# Side-chain swaps in a minibinder for a Megamonas funiformis protein

The target was the transporter-associated domain-containing protein from Megamonas funiformis, or possibly one domain of it.

Target sequence: MPSIDDEDEDPQIIERQDGTWLVDGLISIEEFKEKFDIEELPEEDRDHFHTLGGFVVSYLGHIPTASEHFVWDEFRFEVVDMDRVRVDKILITRIPAPEEPLE

Starting binder sequence: NNYERRLRKLFKFIEMAGYFLGKKIAKKIRKKVEAKVGESIADLALLAKELIKDAVEEKDKKGELSDDDKVYLKAIMRQILDLIDQ

The two are predicted to dock like this:
Amino acid sequence: MPSIDDEDEDPQIIERQDGTWLVDGLISIEEFKEKFDIEELPEEDRDHFHTLGGFVVSYLGHIPTASEHFVWDEFRFEVVDMDRVRVDKILITRIPAPEEPLE
Amino acid sequence: NNYERRLRKLFKFIEMAGYFLGKKIAKKIRKKVEAKVGESIADLALLAKELIKDAVEEKDKKGELSDDDKVYLKAIMRQILDLIDQ
């Protein structure tokens, strides 16, 4: 089993049946941004995070607890699971925009 | 006893944090912790110490924190300072 393709057997993004996404906190920021068509996250020029978990901690300014959430742009980020100090799983929800999608 | 052991680890952590984040920050935190120590502060310091220990013992890091580890450590230090200033 841990042979040729074992690295990607642990999927870093799982789409749930309700259309939300369960994302591993260790996913690279580049991969996360590519998946969700994000050009730039806040705090990128103030902190040098390279994982989604690092971004979450940078944005909140503290070590979160499970169920803690915030909203940025059209996305809701909820911490689902912690591995000691590190953010392990984040639930991503795209918030329906009341404005036109051209923005 | 368990409390006293956690306090000793807290002060050792503060000295280690000076190595990675800067001695001025560590000295400020040490003085405030000596004036007010609670279980929440000791718990946060233990988490930071484990983060630093894991990073230092990792062979490929040459005793340096990764950029993400620094973000986590900064967040813990900020929480400790907030608790002290309440």

Every structure and binding outcome here was computed, and none was measured experimentally.

## Y72Q and Q79W

The Y72Q/Q79W variant was predicted to engage the target far less strongly than the starting design, the first incumbent. Both positions lay on the binder's helix 4. Y72 had rested against target G53, V57, V85 and R86 and hydrogen-bonded to the V87 backbone, while Q79 had touched target H62 and I63 and bonded to the I63 backbone. The variant had no reliable placement, and either the lost ring or the bulky tryptophan could have been responsible.

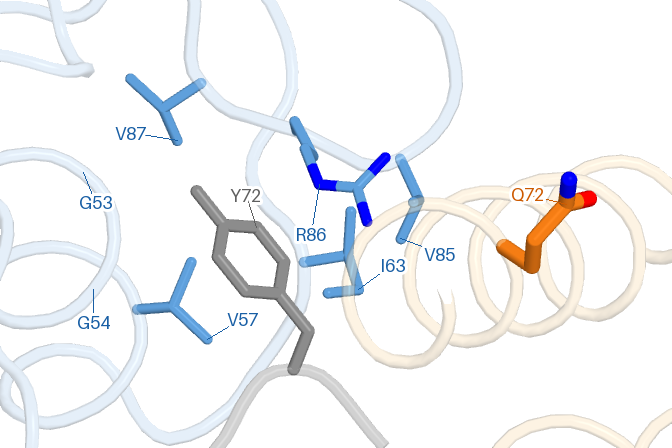
Y72Q, with the variant laid onto the earlier pose, shows the old side chain in gray, the new in orange and target residues including V57, V85 and R86 in blue. Here and below, any dashes link polar atoms that lie close in one sampled model; the text goes by what most predictions agree on, which may be fewer bonds.

## Y72N and Q79I

The binder bearing Y72N and Q79I fell far below the incumbent in predicted binding. No dependable pose emerged. Asparagine offers little of tyrosine's broad packing surface, and isoleucine's side chain cannot hydrogen-bond to the backbone of target I63, so both swaps were plausible causes.

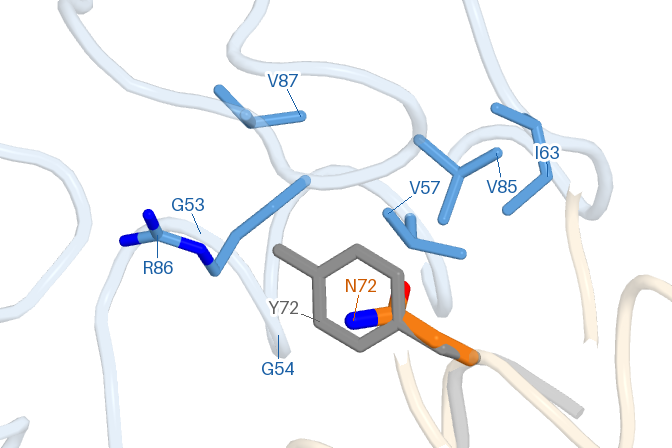
Y72N is shown with target residues including G53, V57, V85 and R86.

## D68E, V71L and Y72E

In the D68E/V71L/Y72E variant, the modelled interaction was greatly weakened. On helix 4, D68 had lain against the target's F49–T51 loop, hydrogen-bonding to T51 and the backbone of H50 and T51. V71 had nestled among target D47, F49, V57 and S58. Lengthening both while charging position 72 left the placement uncertain, with no single swap identifiably at fault.

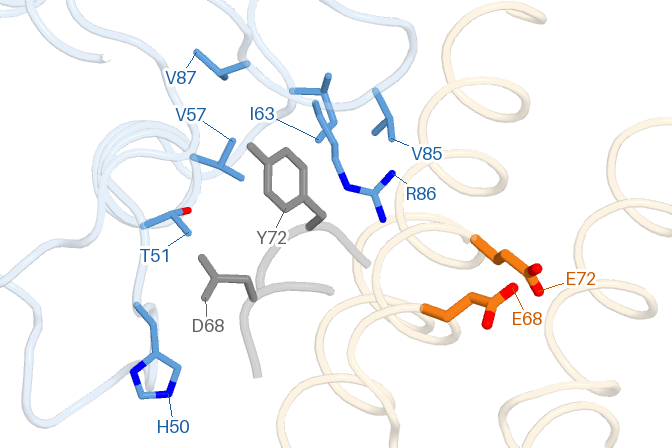
Y72E and D68E, with the variant laid onto the earlier pose, appear near target H50, T51, V57 and R86.

## D68W and I76L

The D68W/I76L variant was expected to bind much less strongly than the incumbent. Binder I76, also on helix 4, had made hydrophobic contact with target I63 and V85. Leucine preserves that chemistry, so fitting tryptophan into aspartate's place seemed the likelier difficulty, but without a trustworthy pose this remained a guess.

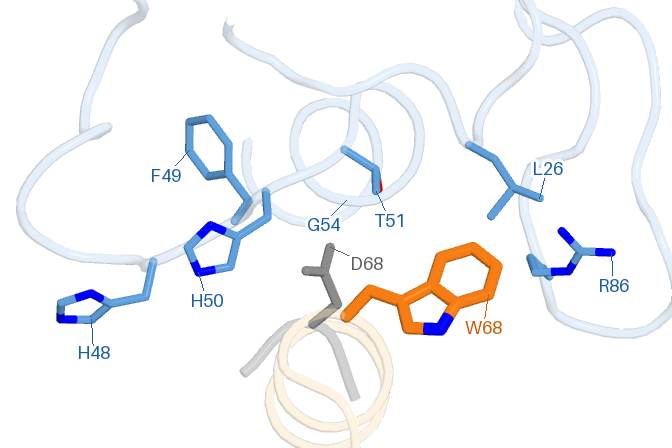
D68W is shown with target residues including F49, H50 and T51.

## E50Q and D68L

The binder bearing E50Q and D68L performed about like the incumbent in the prediction, and neither swap was kept. E50, on helix 3, lost its salt bridge to target R84. L68 gave up aspartate's hydrogen bonds and only grazed target L26, T51, G54 and R86.

Binder L51 also left target V85, and V71 lost target D47 and S58. However, binder M16 gained target I63 and V85, and binder Y19 reached R84. This new packing may have offset the losses.

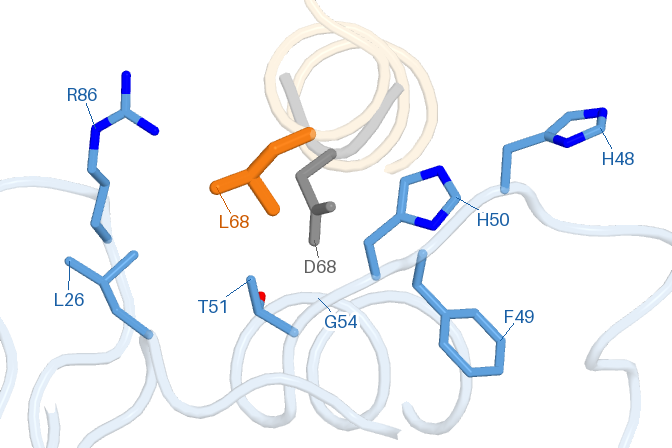
D68L is shown with target residues including L26, T51, G54 and R86.

## L10M and E50N

In the L10M/E50N variant, the predicted interaction was essentially preserved, and the incumbent stayed. Position 10, on helix 1, made no lasting target contact with either side chain. N50 again gave up the salt bridge to target R84, suggesting that this charge pair contributed little.

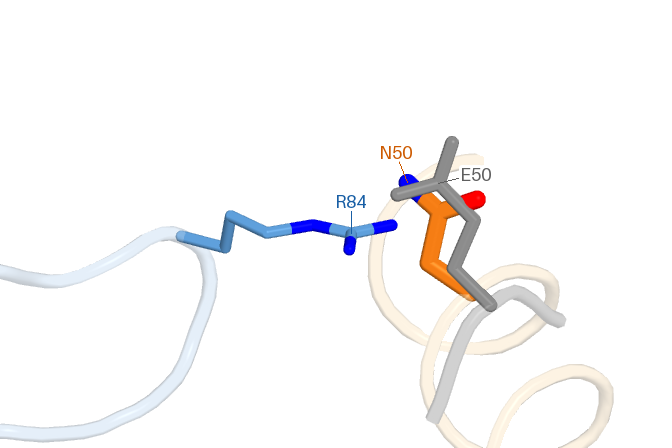
E50N is shown with target R84.

## V71K, Y72T and R78H

The V71K/Y72T/R78H variant engaged the target far less strongly than the incumbent in the model. It put a charge at the snug V71 site, removed the ring at 72 and replaced helix 4's R78, which had leaned on target G61. No credible pose remained to separate these effects.

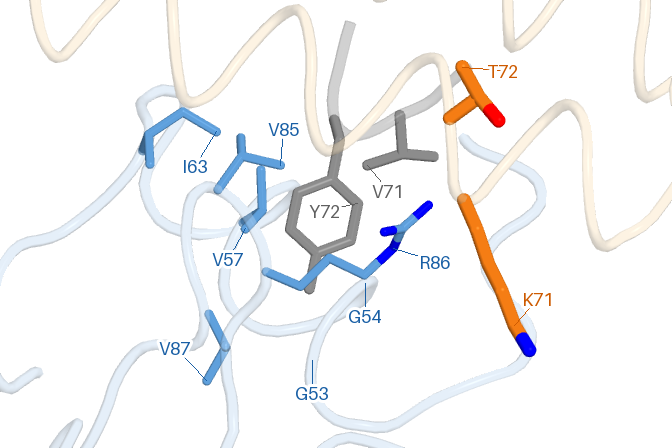
Y72T and V71K, with the variant laid onto the earlier pose, appear near target G53, G54, V57 and R86.

## V71I and Y72F

The binder bearing V71I and Y72F was predicted to outperform the incumbent by a wide margin, and replaced it. I71 kept valine's partners. F72, lacking a hydroxyl, lost the bond to target V87 and traded V85 for I63, while staying against G53, V57 and R86.

Binder M16 gained target I63 and V85, and Y19 gained R84, whereas binder E50 left R84 and both L51 and I76 left V85. The added packing from helix 1 may have helped, though the two swaps could not be credited separately.

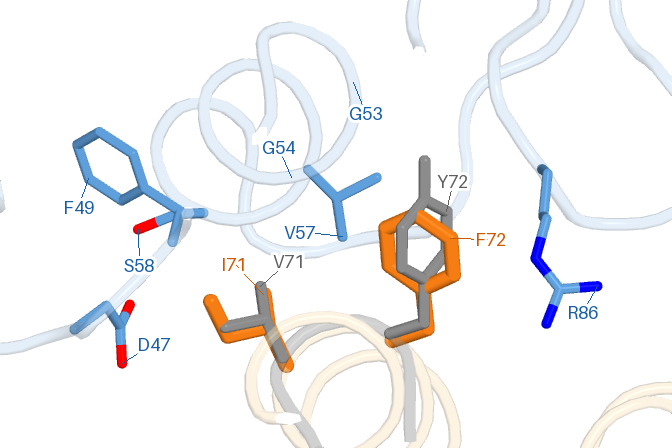
Y72F and V71I are shown with target residues including F49, V57, S58 and R86.

## F72Y

In the F72Y variant, the computed interaction was sharply weakened. Tyrosine regained target V85 and the V87 backbone bond but left G53. Binder M16 and Y19 lost their new contacts, and binder K61 came near the like-charged target R86. With I71 present, the hydroxyl apparently favored an arrangement that cost more than its hydrogen bond returned.

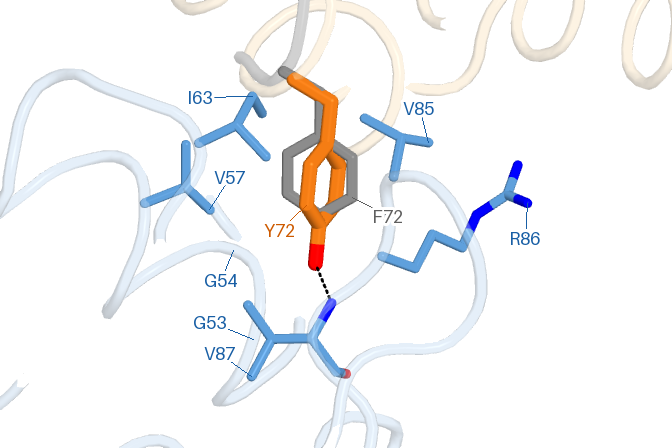
F72Y is shown with target residues including G53, V85, R86 and V87.

## D68S, F72M and Q79V

The D68S/F72M/Q79V variant was predicted to bind far less strongly than the incumbent. It shortened the side chain at the target's H50–T51 loop, exchanged a rigid ring for a flexible chain and removed the amide that bonded to target I63. The pose became unreliable, and any of these changes could have contributed.

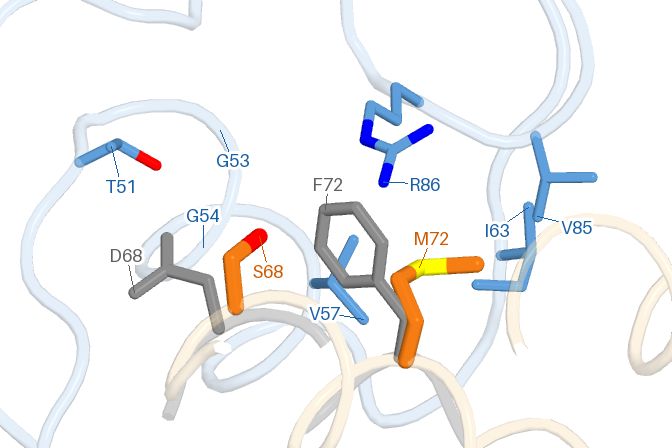
F72M and D68S, with the variant laid onto the earlier pose, appear near target T51, V57, I63 and R86.

## I71V

The binder bearing I71V outperformed the incumbent in the prediction and took its place. Valine touched the same target residues, D47, F49, V57 and S58, so the contacts did not explain the gain. Perhaps the smaller side chain fitted more comfortably. Only Y72F now separated the incumbent from the start, crediting the earlier advance to phenylalanine.

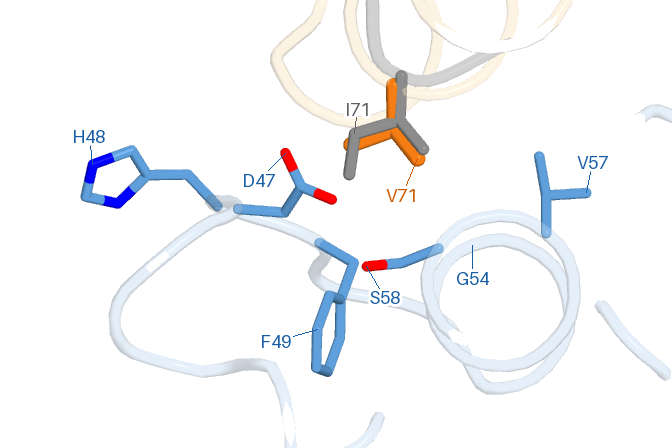
I71V is shown with target residues including D47, F49, V57 and S58.

## Q79N

In the Q79N variant, the modelled interaction was greatly weakened. Asparagine kept the bond to the target's I63 backbone but no longer lay against H62. Binder A75 gained target I63, while D68 lost its packing and backbone bond with target T51. An amide one carbon shorter may have held its bond only by pulling helix 4 out of position.

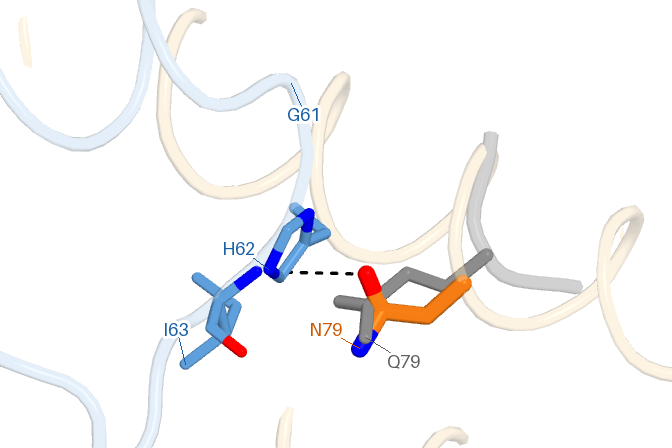
Q79N is shown with target G61, H62 and I63.

## V71D, F72V and A75L

The V71D/F72V/A75L variant was expected to engage the target much less strongly than the incumbent. No pose could be trusted. Aspartate at 71 might have repelled target D47, valine offered less surface than the ring, and leucine might have crowded target H62, against which helix 4's small A75 had sat.

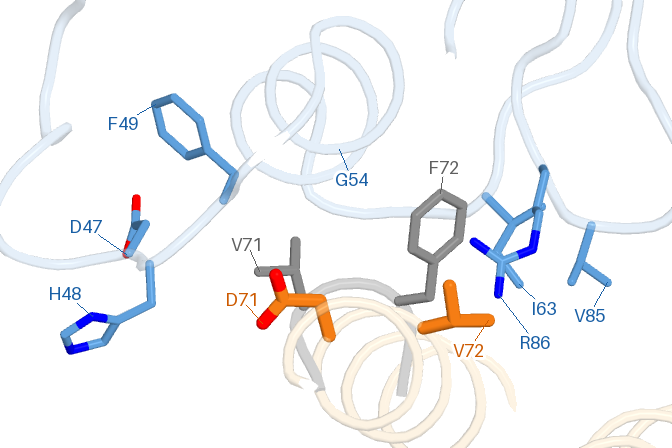
F72V and V71D are shown with target residues including D47, F49, I63 and V85.

## K74R and Q79E

The binder bearing K74R and Q79E badly underperformed the incumbent in predicted binding. On helix 4, R74 retained lysine's salt bridge to target D47, and E79 retained glutamine's contacts with target H62 and I63. Binder R78 newly approached the like-charged target R46. That repulsion, or the cost of shielding glutamate's charge from water, may have mattered, but the contacts poorly explained so large a drop.

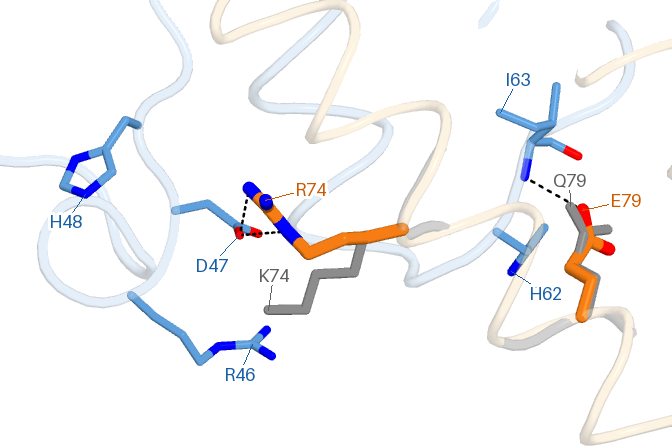
Q79E and K74R are shown with target residues including R46, D47, H62 and I63.

## F72E

In the F72E variant, the predicted interaction was weakened. Phenylalanine had spanned target G53, V57, I63, V85 and R86, whereas glutamate touched only I63 and formed no salt bridge with R86. This lone swap suggested that the largely nonpolar patch preferred a broad ring to a charge, although a pose survived without the ring.

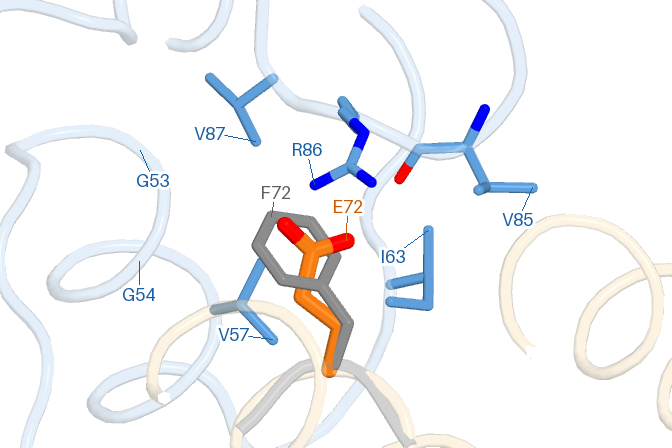
F72E is shown with target residues including V57, I63, V85 and R86.

## K9M, F72Y and R78N

The K9M/F72Y/R78N variant was predicted to bind more strongly than the incumbent and succeeded it. Position 9, on helix 1, had no steady target partner before or after. Y72 left target G53 but regained the V87 backbone bond, and N78 only brushed target G61.

Removing positive charge at 78 might have eased repulsion from target R46, but no swap was isolated. F72Y had been costly alongside I71, so its effect probably depended on the surrounding residues.

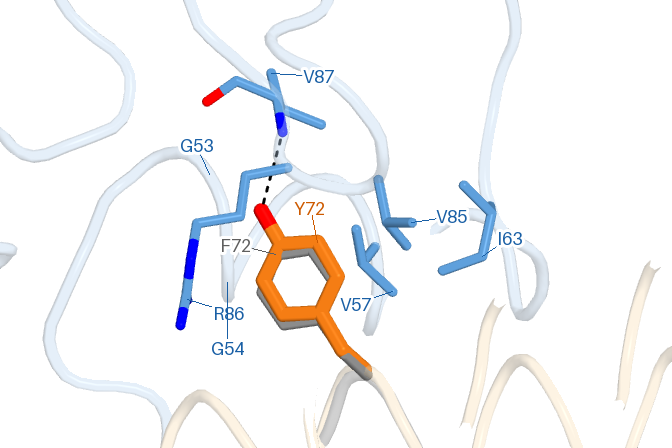
F72Y is shown with target residues including V57, I63, R86 and V87.

## D68H and V71I

The binder bearing D68H and V71I fell far short of the incumbent in the prediction and had no convincing pose. Histidine's ring may have fitted poorly where aspartate had bonded to target H50 and T51. Isoleucine, already less favorable than valine at 71, may have added crowding near target F49 and V57.

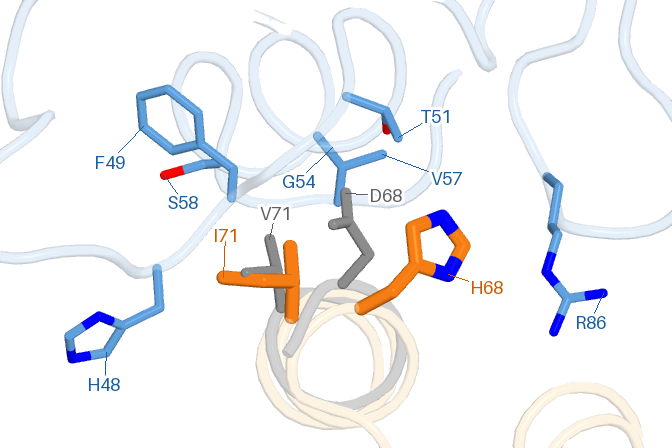
V71I and D68H are shown with target residues including F49, T51, V57 and S58.

## D69N and A75G

In the D69N/A75G variant, the computed interaction was greatly weakened, and the incumbent stayed. Neutralizing D69, on helix 4, removed its salt bridge to target R86. G75 lost alanine's contact with target H62 and merely skimmed target H69. The binder shifted, with F20 leaving target R86 and V71 leaving target D47. The lost charge pair or glycine's tendency to loosen helices could have been responsible.

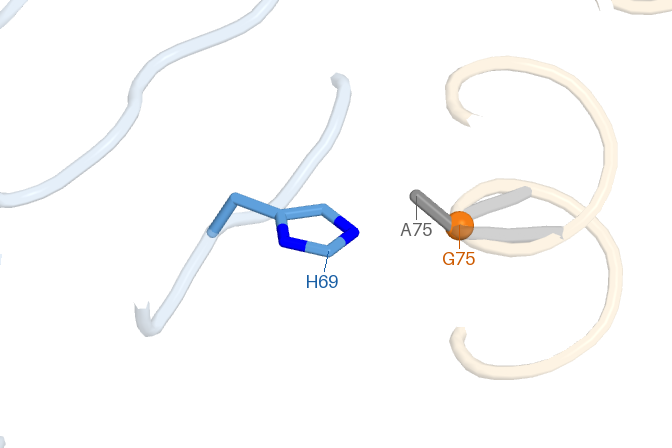
A75G, with the old binder laid onto the new pose, is shown with target H69.

## The final design

The best design overall was the K9M/F72Y/R78N variant, with a confidently modelled interface and far stronger predicted binding than the start.

Final binder sequence: NNYERRLRMLFKFIEMAGYFLGKKIAKKIRKKVEAKVGESIADLALLAKELIKDAVEEKDKKGELSDDDKVYLKAIMNQILDLIDQ

Positions 71 and 72 had returned to their original residues, leaving K9M and R78N as the only net swaps. Neither made substantial target contact, so their benefit was presumably indirect. Helix 1 now supported helix 4, with binder M16 against target I63 and V85, Y19 against R84, V85 and R86, and F20 against V85 and R86.

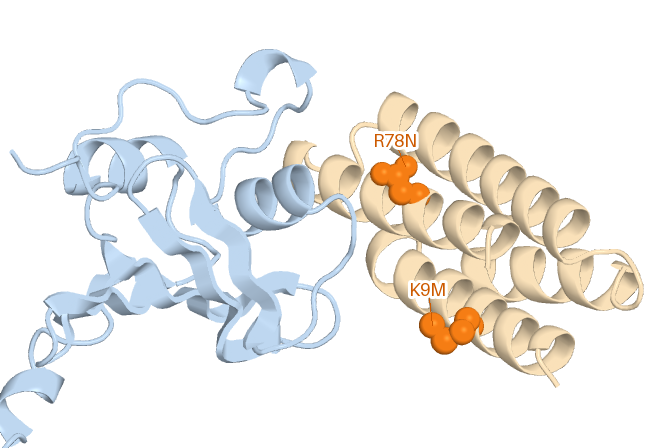
The whole final complex shows the target in pale blue, the binder in pale orange and side chains differing from the start as orange spheres.

## What this target wants from a binder

The predictions favored a closely fitted helix 4, with helix 1 adding packing around target V85. Binder position 72 called for an aromatic ring over target V57, I63 and R86, either phenylalanine or tyrosine depending on context. Position 71 favored compact valine beside target F49 and V57. Position 79 favored glutamine, long enough to lie against target H62 while bonding to the I63 backbone.

The best design also kept binder D68 bonded to the target's H50–T51 loop, although leucine was tolerated there alongside E50Q. It retained salt bridges from binder D69 to target R86 and from K74 to D47, with A75 against target H62 and I76 against I63. None of these positions was tested alone. The salt bridge from binder E50 appeared dispensable.

The clearest things to avoid were glutamate at 72, asparagine at 79 and the extra bulk of isoleucine at 71. With less certainty, since they came in combined swaps, the predictions also disfavored other nonaromatic residues at 72, charges at 71, rings at 68 and glycine at 75.